User: Which surface does this helical minibinder cover on the PPOX class F420-dependent oxidoreductase from Caldilineae?

Target: MRENSEERDAMEDQVLKFLEADRHAILATKGRSGAPQLTPVWYVYEDGVLYVSAQTRTVKVKNLRRDPTVTVCIDGGRGDARYVALYGKAELIEPGERQRDLRWRIVRHYYADEAEAAHYYETVKDTVGVIVTLRPERIVSMGFGQS

Starting binder: SAEYERQRAQIFANFEAEKAQILANYQNRVANIKARGGEDMELELEIAYLFYMLKQMDLHKDLGRQLGELDAEFS

Expert: The site spans a set of strands and an adjoining loop. The target's strands offer hydrophobic and aromatic side chains, including I26, L38, Y83 and Y87, alongside the charged D75 and R138. Its loop, G76 to A81, is rich in glycine and carries R78 and D80. All the structures and binding changes here are computed predictions, not measurements. Each mutant is compared with the baseline, the best design up to that point.

User: What does R29L do?

Expert: It replaces an arginine in helix 1 whose partners are unknown, because the starting binder cannot be placed reliably on the target. The mutant ranks worse. Its placement is also uncertain, so a role for the lost positive charge is only a guess.

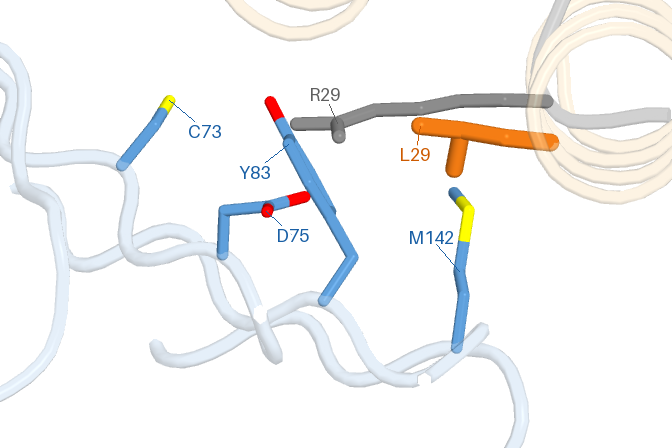
R29L near target C73, D75, Y83 and M142, with the old side chain in gray, the new one in orange and target residues in blue. Dashes in these pictures mark polar contacts in a single prediction; the text counts only contacts that most of the models share.

User: And I47M+F51H?

Expert: Both positions are hydrophobic ones in helix 2, with no assignable contacts. Trading a branched side chain for a flexible one, and a phenyl ring for a more polar ring, ranks worse. No trustworthy interface emerges, and the effects of the mutations cannot be separated.

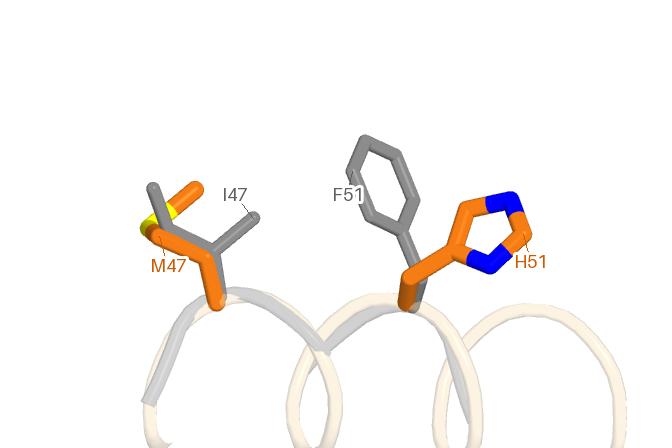
I47M+F51H, with the old binder superimposed on the new pose.

User: How about N25Q+F51P?

Expert: This lengthens an amide in helix 1 and puts proline in helix 2, again where the original partners are unknown. The pair ranks worse, and docking stays uncertain. Proline lacks the backbone hydrogen bond donor a helix uses, so it may distort helix 2, though N25Q could also contribute.

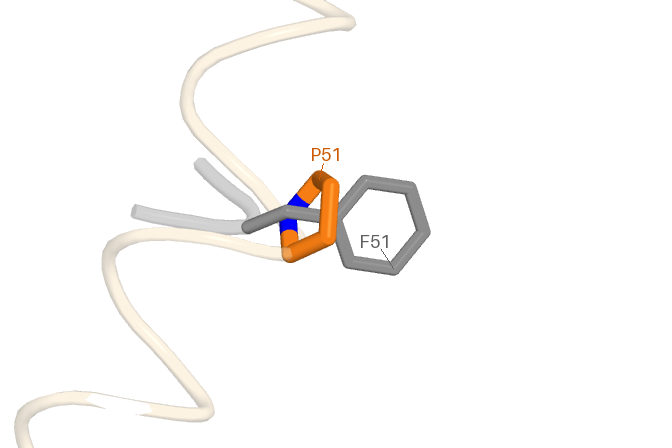
F51P, with the old binder overlaid on the mutant's pose.

User: What happens with L50K?

Expert: A helix 2 leucine, with no established contacts, becomes a positively charged lysine. The result ranks worse. Losing hydrophobic surface could be the cost, but there is no dependable complex to check that against.

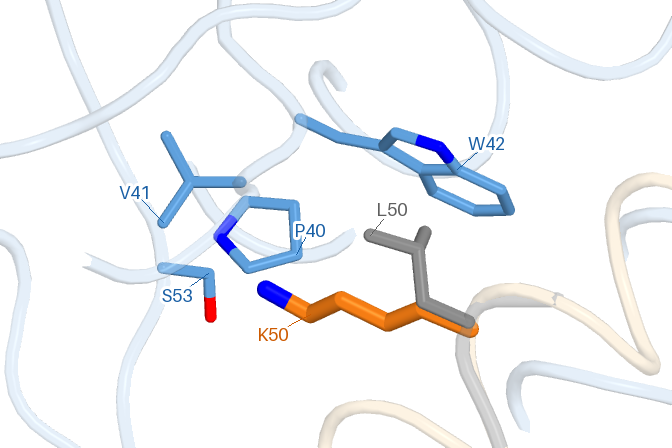
L50K near target P40, V41, W42 and S53, with the old binder aligned to the new pose.

User: What about E18K+F51Y?

Expert: One mutation reverses a charge in helix 1, and the other adds a hydroxyl to the ring in helix 2. Neither original residue has a known partner. Together they rank worse, and with the binding mode unresolved, contacts offer no explanation.

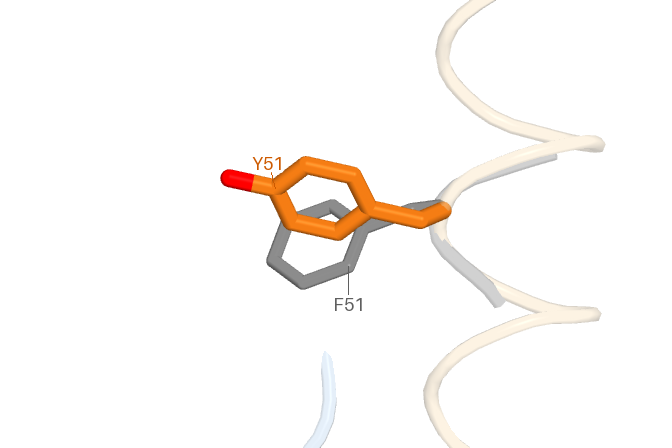
F51Y in the E18K+F51Y mutant, with the old binder superimposed.

User: And N32I?

Expert: This exchanges a polar asparagine in helix 1, its target neighbors undetermined, for a hydrophobic isoleucine. The ranking is essentially unchanged and the binder still has no clear placement, so the starting design remains the baseline.

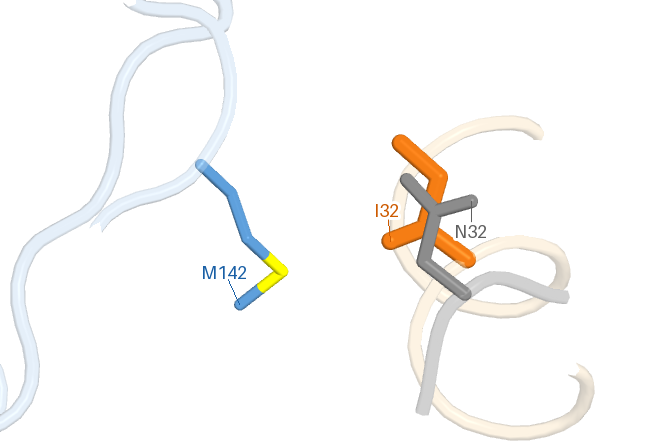
N32I beside target M142.

User: How does R29M fare?

Expert: Methionine keeps much of the length and flexibility of R29, whose contacts are still undefined, but drops the charge. It ranks worse, with no reliable interface. That suggests a long side chain alone cannot replace arginine here.

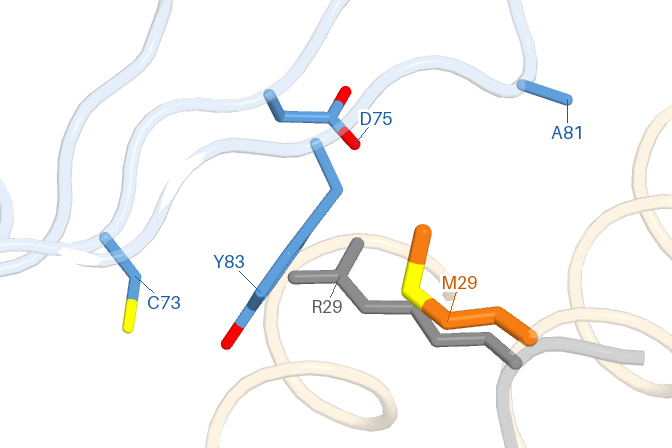
R29M with target C73, D75, A81 and Y83.

User: And R29Y?

Expert: The same arginine now gives way to an aromatic ring that can form a hydrogen bond. This mutant also ranks worse and cannot be placed with confidence. Leucine, methionine and tyrosine all lack arginine's charged tip, which is plausibly the feature that matters.

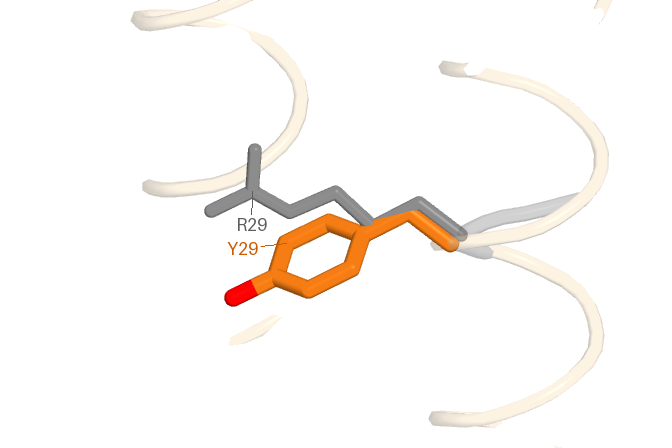
R29Y, with the old binder fitted onto the new pose.

User: What does E18T+F51Y give?

Expert: Here the tyrosine in helix 2 comes with a short, neutral threonine in helix 1, and the original contacts remain unknown. The combination ranks worse, without a credible pose. Both mutants containing F51Y also remove E18, so neither isolates the tyrosine.

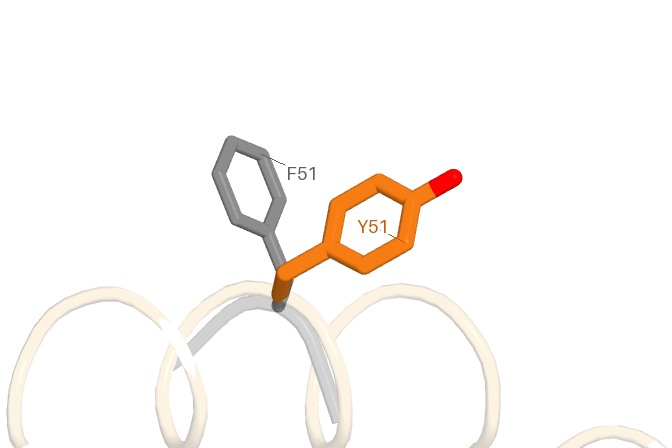
F51Y in the E18T+F51Y mutant, with the old binder overlaid.

User: What about I33A?

Expert: It trims a helix 1 isoleucine, with no identified target partner, to a methyl group. The smaller residue ranks worse. Packing between the binder's helices might suffer, but the complex is too uncertain to say.

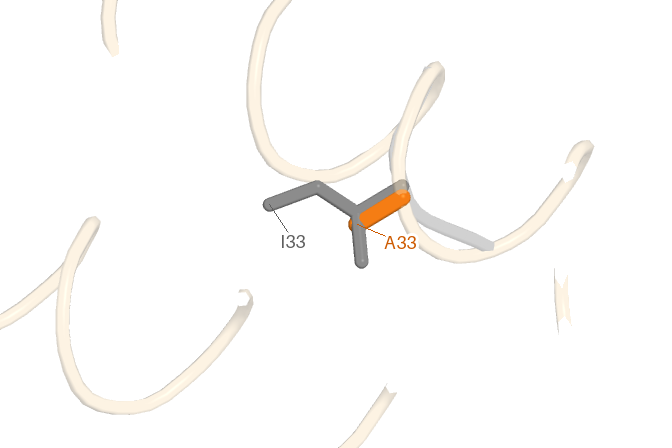
I33A, with the old binder aligned to the mutant's pose.

User: And E44M?

Expert: A helix 2 glutamate of unknown contacts becomes an uncharged, flexible methionine. This ranks better, and the binder now takes a well-defined predicted position. M44 only grazes target T71 and Y87, so the benefit may come less from new packing than from removing a charge beside a largely nonpolar surface. E44M enters the baseline.

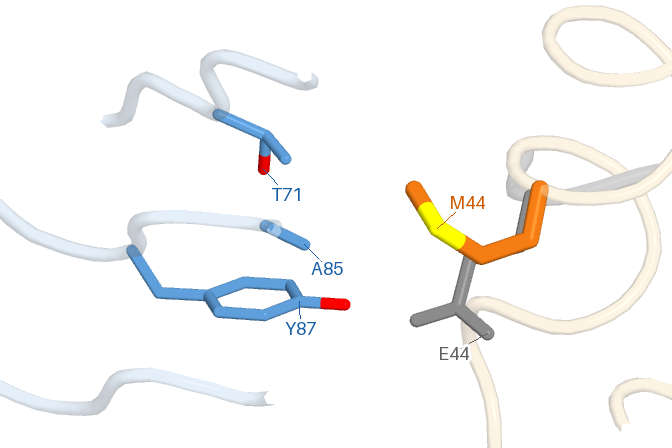
E44M with target T71, A85 and Y87.

User: What does D40F do on that background?

Expert: D40, in the binder's loop, hydrogen bonds to target Y87. The mutant ranks about level with the baseline and is not kept. F40 rests against target Y87 and R138, binder M44 gains packing against target Y83 and A85, and binder L43 shifts from target L38 to T71. The added packing may simply offset what is lost.

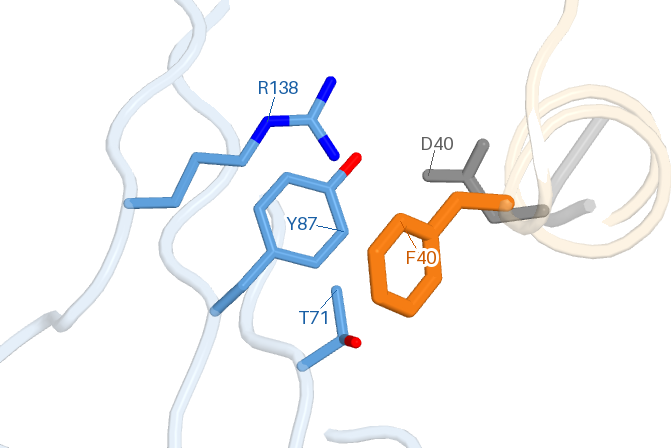
D40F with target T71, Y87 and R138.

User: And L59V?

Expert: L59, in helix 2, lies against target R78. Shortening it makes little difference to the ranking, so leucine stays. Valine still reaches R78, which probably explains the tolerance, although binder L43 loses its packing with target L38.

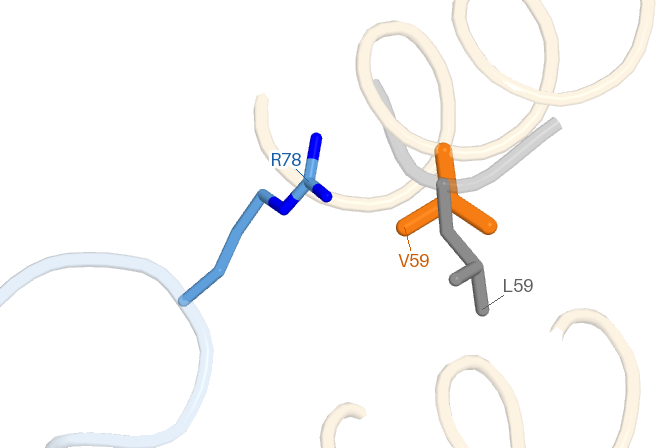
L59V beside target R78.

User: How about L43E+D62E?

Expert: Both are in helix 2. L43 nestles against target A28, P36 and L38, while D62 forms a salt bridge with target R78. This mutant ranks far worse and no longer has a reliable placement. Putting a carboxylate into a hydrophobic patch is a likely cause, though the pairing prevents assigning the loss to L43E alone.

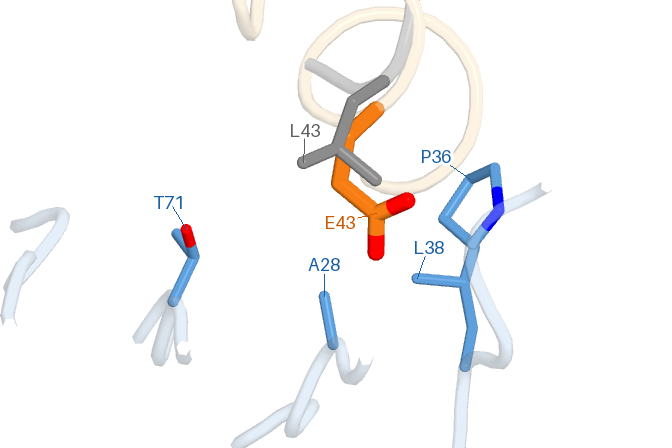
L43E near target A28, P36, L38 and T71, with the mutant superimposed on the earlier design's pose.

User: What happens with F51S?

Expert: In the baseline, this helix 2 ring covers target H24, A25, I26, C73 and D75. Serine ranks far better, and F51S joins E44M in the baseline. S51 hydrogen bonds to target D75. Binder K55 gains a hydrogen bond to the backbone of target D80, and binder D58 a salt bridge to target R78. Some packing goes, between binder R36 and target V140 and between binder L43 and target A28 and L38.

A small hydroxyl probably suits D75 better than a bulky ring and lets the helix settle against the loop. Histidine and tyrosine are polar but large, and proline offers no donor, although those mutants carry other mutations and lack M44.

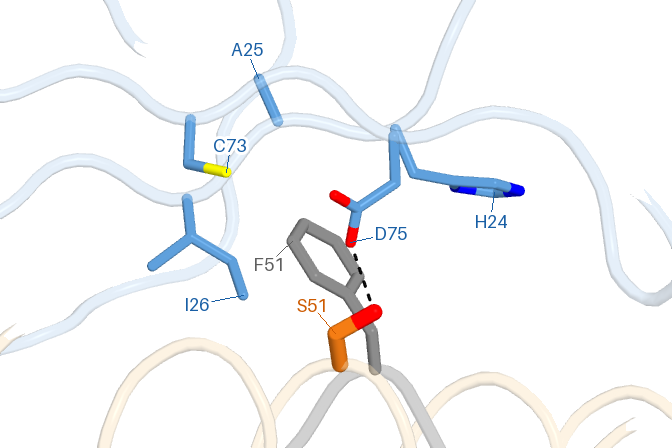
F51S with target H24, A25, I26, C73 and D75.

User: And E18D+D62Y?

Expert: E18 in helix 1 and D62 in helix 2 each form a salt bridge with target R78. Changing them together ranks worse. The shorter D18 hardly reaches R78, and Y62 offers packing in place of charge pairing. Binder K55 and D58 stop packing against R78; K55 trades its hydrogen bond to the target's G77 backbone for one to G76, and D58 gains one to target H24. A looser hold on R78 is the likely cost, with either mutation possibly responsible.

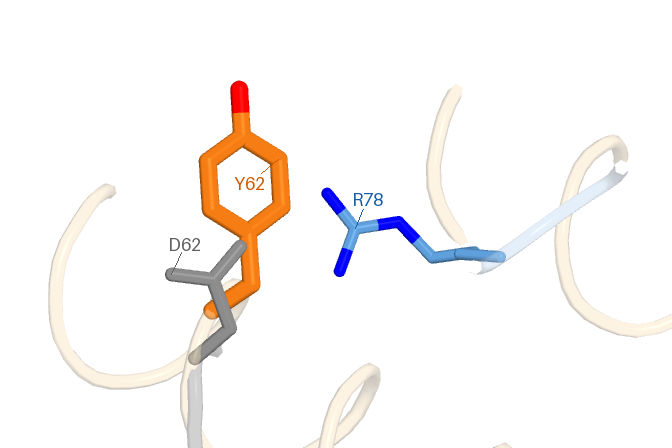
D62Y beside target R78.

User: What does K55D do?

Expert: K55, in helix 2, hydrogen bonds to the backbone of target G77 and D80 and lies along R78. With aspartate, the design ranks far worse and its pose becomes uncertain. Aspartate is short and cannot donate hydrogen bonds to backbone carbonyls, and it may also be repelled by target D75 and D80.

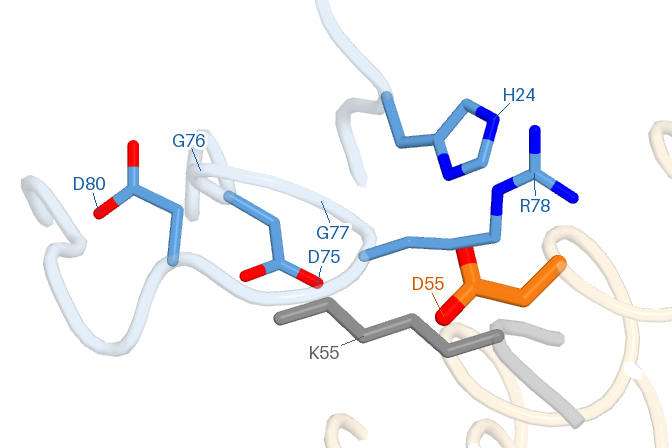
K55D with target H24, D75, G76, G77, R78 and D80.

User: How about E46L+D62E?

Expert: In helix 2, E46 just brushes target P36 and L38, and D62 has its salt bridge to target R78. The pair ranks better and is carried forward. L46 still only brushes the same residues, while E62 keeps just a marginal contact with R78, so the contacts do not explain the gain. Removing a charge near a hydrophobic patch may help, but neither mutation is isolated. The tolerance of D62E here does point toward L43E as the problem in L43E+D62E.

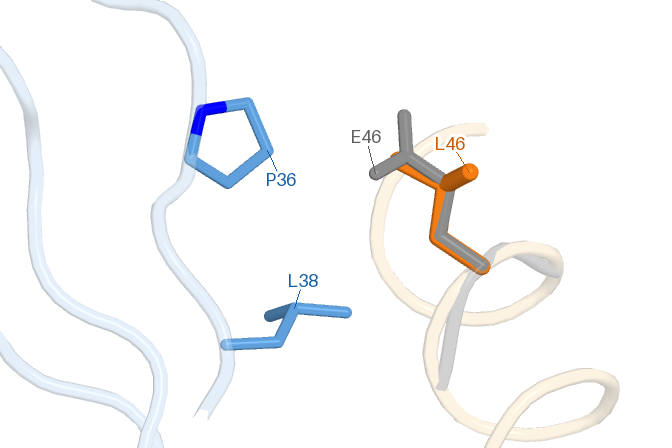
E46L beside target P36 and L38.

User: Which design ranks best overall, and what does this target want from a binder?

Expert: E44M+E46L+F51S+D62E ranks far better than the start and has a confidently predicted interface.

Its sequence is: SAEYERQRAQIFANFEAEKAQILANYQNRVANIKARGGEDMELMLLIAYLSYMLKQMDLHKELGRQLGELDAEFS

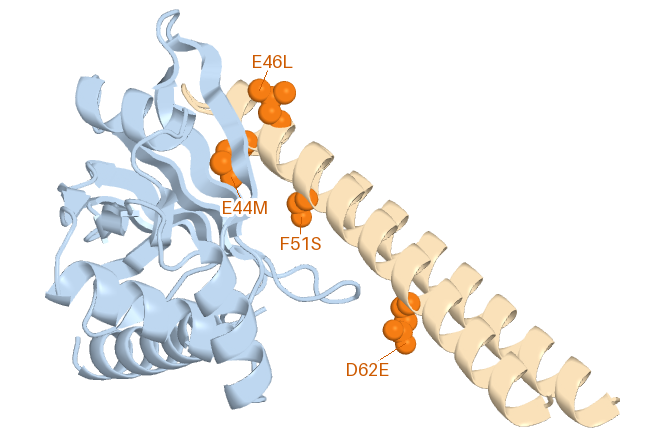
The whole final complex, with the target in pale blue, the binder in pale orange and side chains that differ from the start as orange spheres.

Over the strands, the predictions favor a hydrophobic face on helix 2. Binder L43 meets target A28, P36 and T71, M44 meets target Y83, and I47 and L50 share target I26 and L38. Mutants that put charge at binder position 43 or 50 rank worse, while those removing it at 44 or 46 rank better, though only 44 and 50 are changed alone.

Target D75 appears to want polar partners: a small hydrogen bond donor at binder position 51, and arginine at 29, which forms a salt bridge with it in the final model and leans on target Y83. Binder D40 pairs with target Y87 and R138, although phenylalanine serves about equally well.

At the target's loop, the predictions favor a long, positive donor at binder position 55 to reach the backbone, with the acidic E18 and D58 pairing with target R78 and the hydrophobic I22 and L59 flanking it. They argue against charges on the hydrophobic face, a bulky ring at binder position 51, loss of arginine at 29 and an acid at 55.